# Fitting a helical minibinder to cysteine dioxygenase

A tyrosine on one strand of a cysteine dioxygenase from Thermoactinomycetaceae met two helices of a 94-residue minibinder, packing against one and hydrogen bonding to the other. Around it, the enzyme offered strands, loops and the start of a helix.

Target sequence: MDFLQCVHHVLAKLTQPTLRELKEAISSIGCTRERILPHLTHADILPYGRNVIFRSDVMEAIVIHIPGKQETPVHDHGNSIGCAYVVEGSLINQLYVLDKENQLFCYEQNRFLKGDFFYAVKGQIHKMCNPSEERLITFHVYSPPLTAMRTYR

Starting binder: MKDFFDILREILESGEIEITEEEAKKFLKKIVEYQGLDPEDEESQEFMEMVLKVAKDNGFEKITKKMLLVLLNAALAGKSEEKIKAKFKKFKKR

Modelled complex:
């Protein structure tokens, strides 16, 4: 089955997925390097590539490509939850909260390697950092689709 | 529940003190609420129960709020139970 057909087949069945169901969906798709590489995009407006390859009323799937030593801005996912999978490279995921003066405070960071899954719980504010010289490729699913993301300074 | 600095203050005041299973359950619920999650939600309870299971496998001896915060944050980040157990063992070595 073609990769995009597989993505559609698996994700179209979801109705109100939990984090665990999002992880299981990614696992059943089979996000190998070979299948993902044709769907990479490069930095343009963003300092990283971002390609939405599936979107429904329930969710969306996104291929992310972060060049060596680059990072995302600090951002949230609105009311969406998510799960992601590290296809290639390594990731430092930094988690933030806002203090009473609306200043960012990093309270945790986690390292993820090729083959790891990681969650975005509701309300999570985070930054994805590529700590190495080699590219980082991740595959993300979010539910509901991302509509109200906020970026922080 | 919504102000991360209440969690930090609690860690500074009593984060290294051994706590009971009941105190652990209360603190885990507080952390979940801080993250904007409903502690009564089935999936939230699954995360908290995973952390409690790791603690219970050691009879709740030497369990602290600081350990619970680290372990729950790892679970909420999507770390496997195996990696959470490894983090717990590192705390017990200290």
């Amino acid at each position: 089955m073609d990769f995009l057909q597989c993505v559609h087949h698996v994700l179209a069945k979801l109705t109100q997925p939990t984090l665990r169901e999002l992880k299981e969906a990614i696992s059943s798709i089979g996000c190998t390097r070979e299948r993902i590489l044709p769907h990479l995009t490069h930095a343009d407006i963003l300092p990283y590539g971002r390609n939405v390859i599936f979107r429904s009323d329930v969710m969306e799937a996104i291929v992310i490509h972060i060049p060596g030593k680059q990072e995302t801005p600090v951002h949230d996912h609105g009311n969406s939850i998510g799960c992601a999978y590290v296809v290639e490279g390594s990731l430092i995921n930094q988690l933030y909260v806002l203090d009473k003066e609306n200043q960012l405070f990093c309270y945790e960071q986690n390292r993820f390697l090729k083959g790891d899954f990681f969650y975005a719980v509701k309300g999570q504010i985070h930054k994805m950092c590529n700590p190495s010289e080699e590219r980082l490729i991740t595959f993300h699913v979010y539910s509901p689709p991302l509509t109200a993301m906020r970026t922080y300074r | 529940m919504k102000d991360f600095f209440d969690i930090l203050r609690e860690i500074l005041e009593s984060g290294e003190i051994e706590i009971t299973e009941e105190e652990a359950k209360k603190f885990l619920k507080k952390i979940v609420e801080y993250q904007g999650l409903d502690p009564e939600d089935e999936e939230s309870q699954e995360f908290m129960e995973m952390v409690l299971k790791v603690a219970k496998d050691n009879g709740f001896e030497k369990i602290t709020k600081k350990m619970l915060l680290v372990l729950l944050n790892a679970a909420l980040a999507g770390k496997s139970e195996e990696k959470i157990k490894a983090k717990f063992k590192k705390f017990k070595k200290r």

Every structure was modelled, and every gain, loss or tie in binding was computed rather than measured. Each candidate was built from, and compared with, the best design so far, called the reference. All replacements were in the binder.

## The first helix and target Phe105

The first candidate combined Leu8 to Tyr with Gly78 to Ile, and was expected to be a much weaker binder. Leu8 had rested on target Phe105, while loop residue Gly78 had skimmed target Phe117, Phe118 and Tyr119. No reliable binding arrangement emerged. Either larger side chain could have crowded the interface, and the isoleucine might also have stiffened its loop.

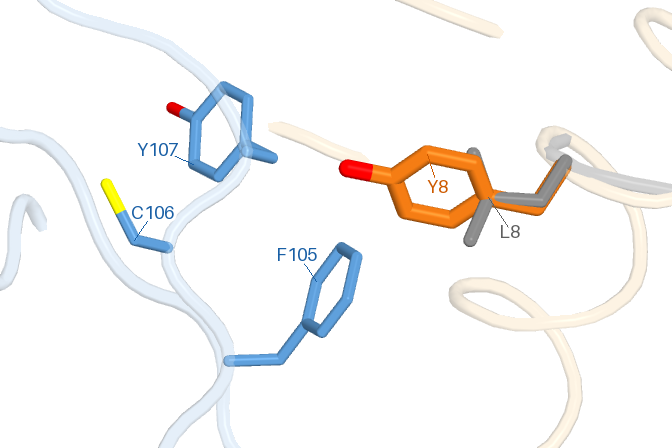
Leu8 to Tyr near target Phe105 and Tyr107, overlaid on the reference's pose, with the old side chain gray, the new one orange and target residues blue. Here and below, any dashes link polar atoms that lie close in one sampled model; some don't hold up in repeat predictions, and the text doesn't count them.

With Phe5 to Met, the prediction was for a weaker binder. The phenylalanine had leaned on target Phe105, but methionine found no lasting partner. A flexible chain was probably a poor substitute for ring-to-ring packing.

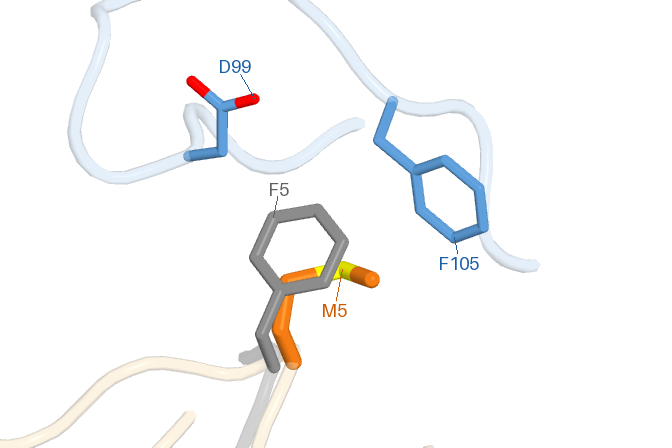
Phe5 to Met beside target Asp99 and Phe105.

Phe4 to Tyr, together with Tyr34 to Ala, gave what was expected to be a stronger binder. Tyr4 lay against target Val97 and Tyr107 just as phenylalanine had, and position 34, in the second helix, had no persistent target contact in either form. The contacts did not explain the gain, and neither replacement could be credited alone. Both were carried into the new reference.

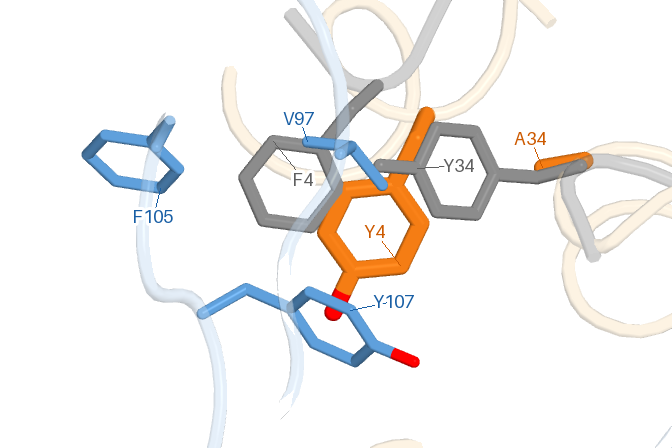
Phe4 to Tyr and Tyr34 to Ala, with target Val97, Phe105 and Tyr107.

## Polar positions on the second, third and fifth helices

Gln35 to Glu was expected to make a far weaker binder. In the reference, this second-helix glutamine only brushed target Tyr107 and Lys122, yet the candidate could not be docked with confidence. Glutamate has nearly the same shape, so its negative charge or its lack of a side-chain hydrogen bond donor was the likely problem.

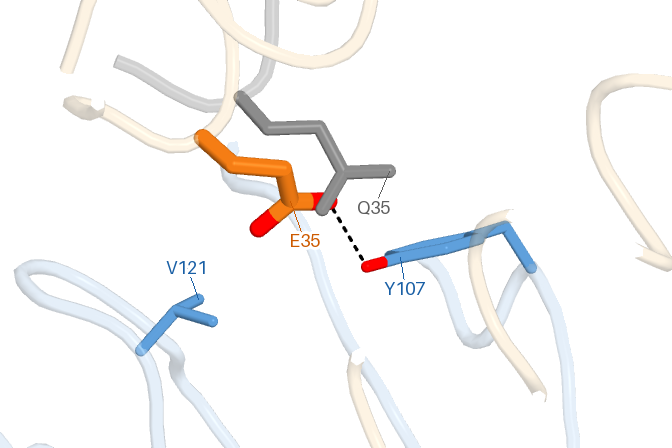
Gln35 to Glu near target Tyr107 and Val121.

Pairing Gln35 to Glu with Glu43 to Ile also yielded a much weaker predicted binder, again with an uncertain placement. Glu43, in the third helix, had packed against target Thr18 and Leu19 and hydrogen bonded to the backbone of target Leu19 and Arg20. A carboxylate suits the exposed amides at the start of a helix, which isoleucine cannot satisfy. Still, Glu35 had been very costly alone, so the isoleucine's share was unknown.

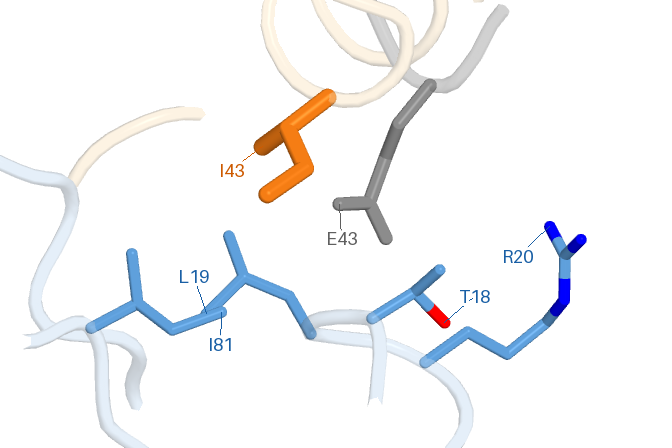
Glu43 to Ile among target Thr18, Leu19, Arg20 and Ile81.

A far weaker binder was likewise expected from Lys83 to Leu, in the fifth helix. The lysine had formed a salt bridge with target Asp116. Leucine offered no charge to pair with that acid, which may be why the model found no dependable fit.

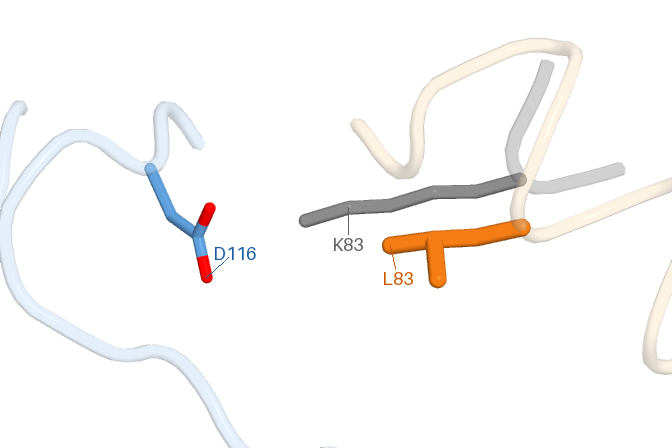
Lys83 to Leu opposite target Asp116.

## The inner face of the first helix

Leu8 to Glu left a candidate expected to be a much weaker binder. Its position on the target was unresolved. The leucine had covered target Phe105, and a carboxylate there would presumably have given up water without gaining a polar partner.

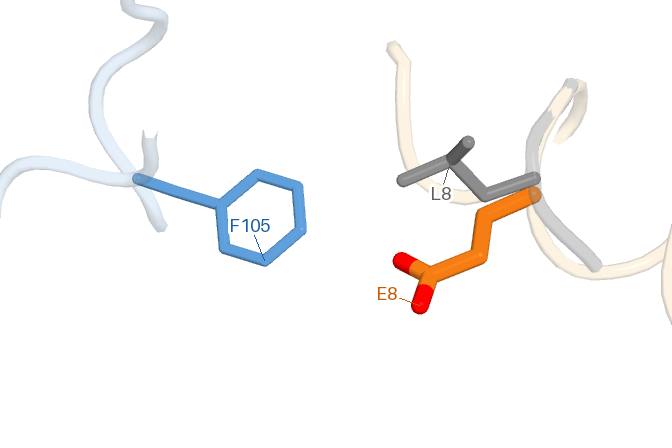
Leu8 to Glu near target Phe105, overlaid on the reference's pose.

Phe5 to Gln produced a candidate expected to be a stronger binder. The ring had packed on target Val97, Asp99 and Phe105. Glutamine instead hydrogen bonded to the backbone of target Tyr96, Leu98 and Gly123 and lay against target Ile125. An amide can both donate and accept hydrogen bonds, which probably let it use backbone groups that neither phenylalanine nor methionine could satisfy.

The binder also shifted. Its Tyr4 left target Val97 and Tyr107 for Gly123, its Leu8 moved from target Phe105 to Tyr107, and its Arg9 gained a hydrogen bond to the backbone of target Leu98. This candidate became the reference, keeping Tyr4 and Ala34.

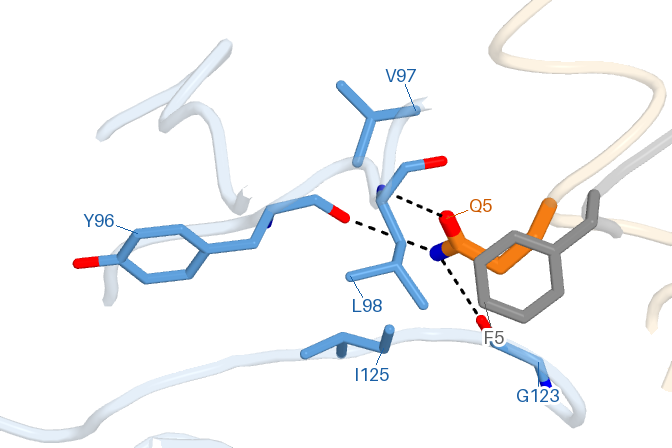
Phe5 to Gln among target Tyr96, Leu98, Gly123 and Ile125, with the earlier binder overlaid on the candidate's pose.

## The strands around target Tyr107 and Asn110

Leu12 to Val with Lys79 to Leu was expected to give a much weaker binder. Leu12, in the first helix, had covered target Val97 and Tyr107, whereas Lys79, in a loop, had only grazed target Asn110. No convincing complex was modelled, and this pair alone could not show which replacement mattered.

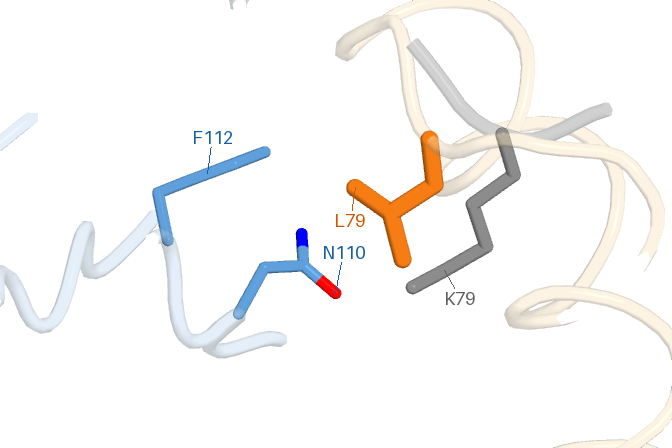
Lys79 to Leu near target Asn110 and Phe112.

In the fourth helix, Asn73 to Ala plus Ala77 to Ser gave a far weaker predicted binder. Asn73 had packed against target Glu108, while alanine made only glancing contact with it and with target Leu95 and Asn110. Ser77 kept Ala77's contact with target Phe112 and turned its packing on Asn110 into a hydrogen bond. Elsewhere, binder Glu43 lost its hydrogen bond to target Thr18. A new polar contact thus did not guarantee a better prediction, though the two replacements could not be separated.

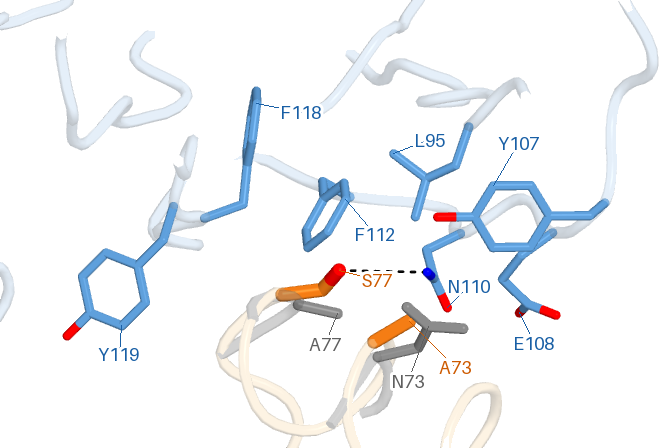
Asn73 to Ala and Ala77 to Ser, with target Leu95, Glu108, Asn110 and Phe112.

On its own, Leu12 to Val was expected to be a weaker binder. The shorter side chain lost target Tyr107 and scarcely reached Val97, suggesting that this patch needed leucine's length. The drop was smaller than with the earlier pair, so Lys79 to Leu had probably added a cost there.

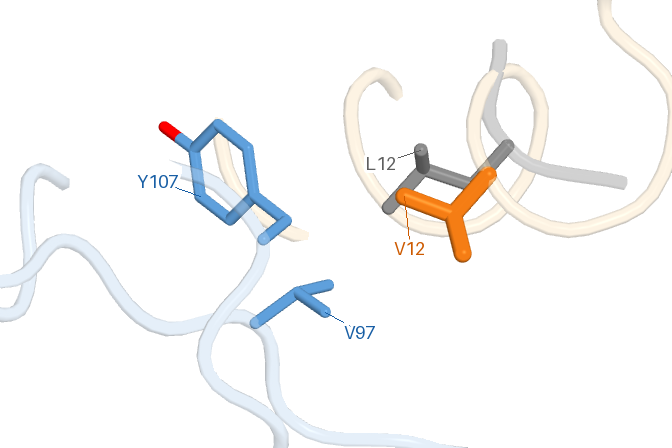
Leu12 to Val facing target Val97 and Tyr107.

## The first helix along target Val97 to Lys100

Arg9 to Met made the candidate a much weaker binder in the prediction. Arginine had packed on target Asp99 and hydrogen bonded to the backbone of target Leu98. Methionine kept the packing and added target Val97, but its sulfur-containing chain could not donate that hydrogen bond. Binder Leu76 also lost its backbone pairing with target Tyr119. Extra nonpolar contact apparently did not make up for these losses.

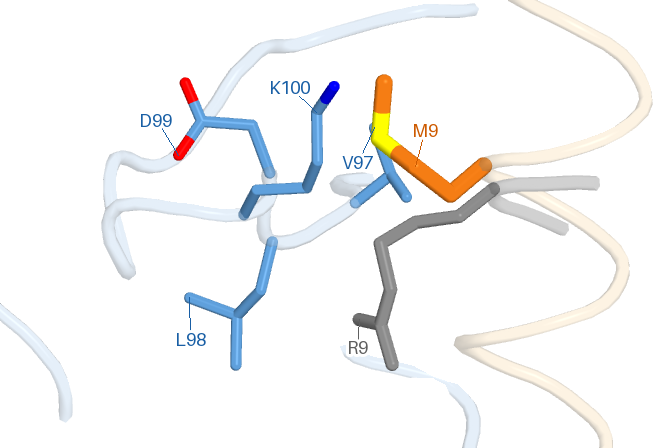
Arg9 to Met beside target Val97, Leu98, Asp99 and Lys100.

For Leu8 to Ala, a far weaker binder was expected. Alanine still met target Tyr107 and now touched Val97, but the binder moved. Its Arg9 came off target Asp99, its Gln35 lost a backbone hydrogen bond with target Lys122, and its Leu37 left target Ile81. Despite some new contacts, the result suggested that leucine's bulk helped set how the helix sat.

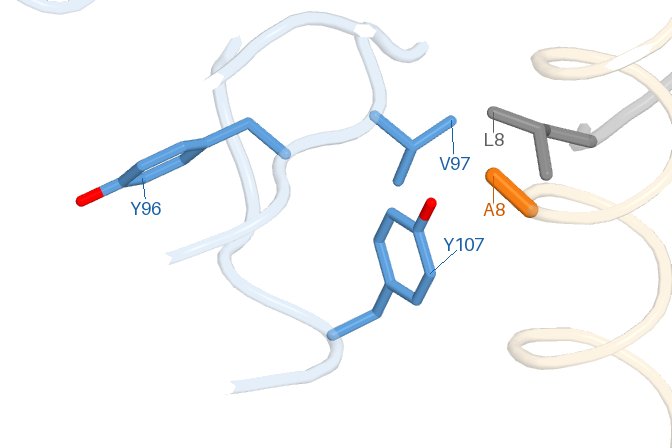
Leu8 to Ala near target Tyr96, Val97 and Tyr107.

Arg9 to Tyr was also expected to be a much weaker binder. The ring spread across target Val97, Asp99 and Lys100, yet the hydrogen bond to the Leu98 backbone disappeared. Like methionine, tyrosine traded that bond and a positive charge beside an acid for wider packing, and this shared trade was the likely cause.

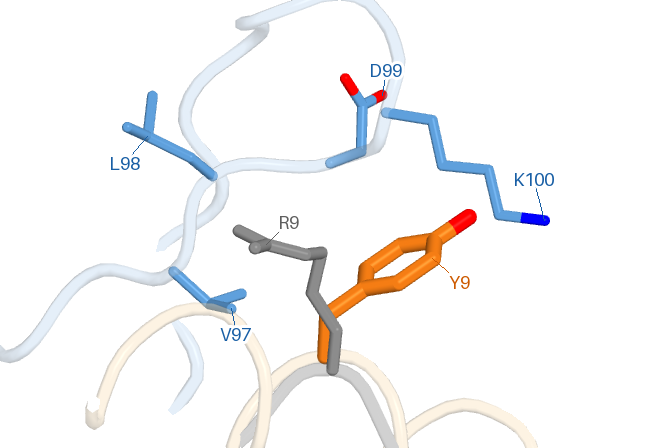
Arg9 to Tyr beside target Val97, Leu98, Asp99 and Lys100.

## The fourth helix and the target's Lys122 loop

With Val70 to Asn, the candidate was expected to be about as strong a binder as the reference. Neither side chain at this fourth-helix position engaged the target consistently, which fitted the unchanged prediction. Valine was retained.

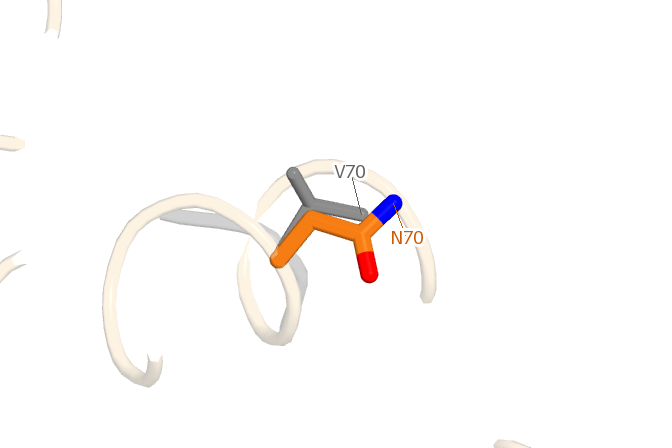
Val70 to Asn, with no target residue close enough to draw.

Ala34 to Asp pointed to a far weaker predicted binder. Alanine had lightly touched target Lys122, but aspartate formed no salt bridge or other lasting contact. Binder Gln35 lost its backbone bond with Lys122, and binder Leu37 came away from target Ile81, although binder Glu43 gained a salt bridge with target Arg20. Aspartate favors helices less than alanine does and may have disturbed the end of the second helix.

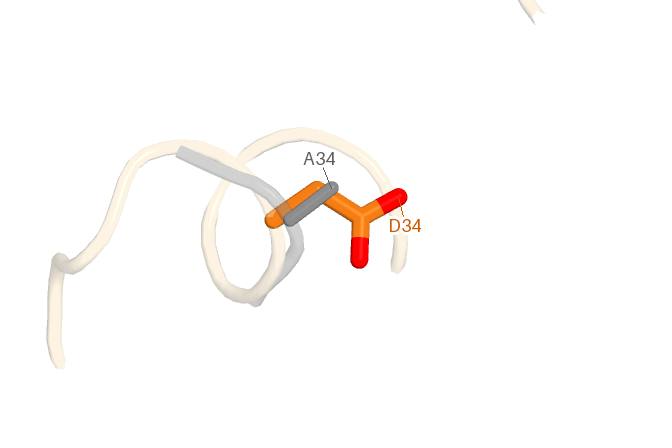
Ala34 to Asp, with the earlier binder overlaid on the candidate's pose and no target residue close enough to draw.

The combination of Leu76 to Ala and Ala77 to Glu was expected to give a much weaker binder. Ala76 still made a backbone hydrogen bond to target Tyr119 and packed against it, but lost leucine's contact with target Val121. Ala77 had nestled against target Asn110 and Phe112, whereas glutamate only skirted target Lys23, Phe112 and Tyr119. Binder Asn73 and Lys87 both lost target Glu108, while binder Glu13 gained a salt bridge with target Lys100. Lost bulk at position 76 or added size and charge at 77 could have been responsible.

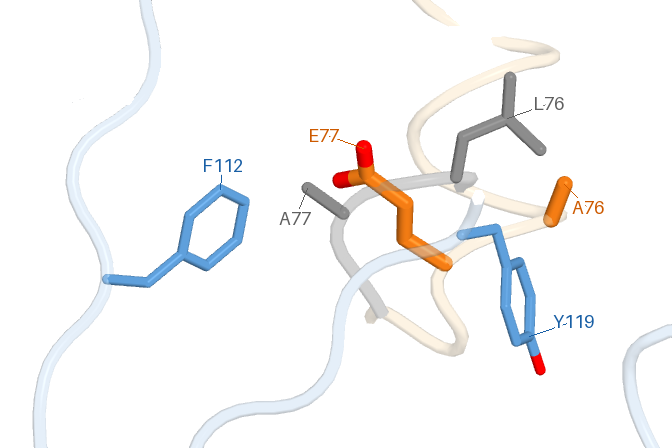
Leu76 to Ala and Ala77 to Glu near target Phe112 and Tyr119, with the earlier binder overlaid on the candidate's pose.

Leu8 to Ala with Gln35 to Gly was expected to be a far weaker binder as well. Ala8 lost leucine's hold on target Tyr107 and hardly met Val97. Gly35 preserved the backbone bond with target Lys122 but had no side chain to lay on target Val121. Because Ala8 alone had already caused a large drop, the glycine's contribution remained unclear.

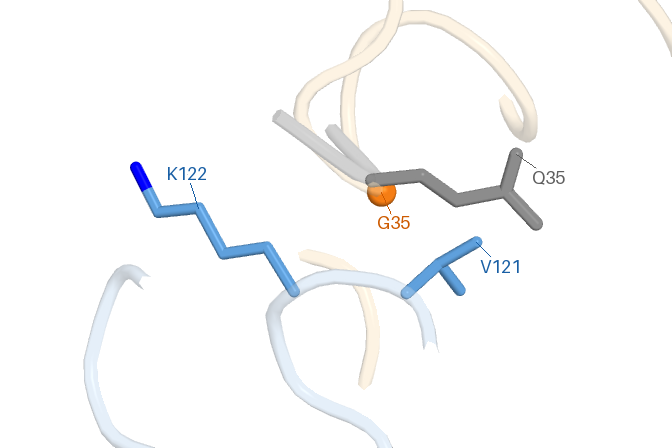
Gln35 to Gly beside target Val121 and Lys122.

## What the target asked of a binder

The best design carried Phe4 to Tyr, Phe5 to Gln and Tyr34 to Ala. It was expected to be a much stronger binder than the start, and its interface was modelled with confidence.

Final binder: MKDYQDILREILESGEIEITEEEAKKFLKKIVEAQGLDPEDEESQEFMEMVLKVAKDNGFEKITKKMLLVLLNAALAGKSEEKIKAKFKKFKKR

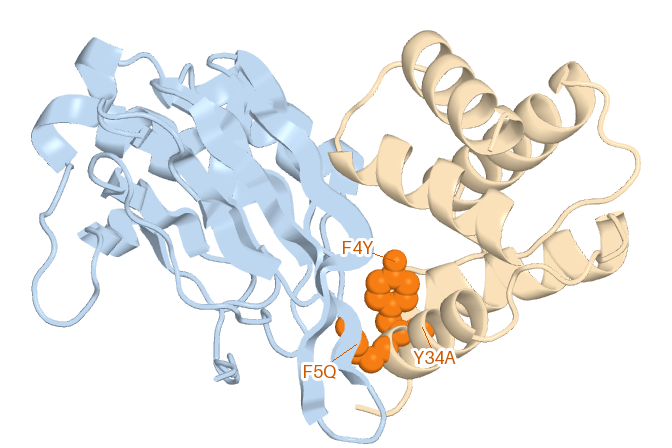
The whole final complex, with the target pale blue, the binder pale orange and the side chains that differ from the start as orange spheres.

The predictions favored a first helix that combined hydrogen bonding with nonpolar packing. They preferred an amide at position 5 for the backbone of target Tyr96, Leu98 and Gly123, and arginine at 9 for target Leu98 and Asp99. Leucines at 8 and 12 covered target Tyr107, with Leu12 also reaching Val97. Binder Tyr4 rested on target Val121, Gly123 and Gln124.

Other contacts were less directly tested. Binder Gln35 and Leu76 flanked target Val121 and made backbone bonds to target Lys122 and Tyr119. The small binder Ala77 fitted against target Asn110 and Phe112, and binder Leu37 against target Leu19 and Ile81. Binder Glu43 and Glu46 addressed target Thr18 and Arg20, while binder Asn73 and Lys87 met target Glu108.

The predictions disfavored acids at binder positions 8, 34 and 35, shorter side chains at 8 and 12, and, in the earlier pose, leucine in place of Lys83. They also argued against exchanging Arg9's hydrogen bond for broader packing.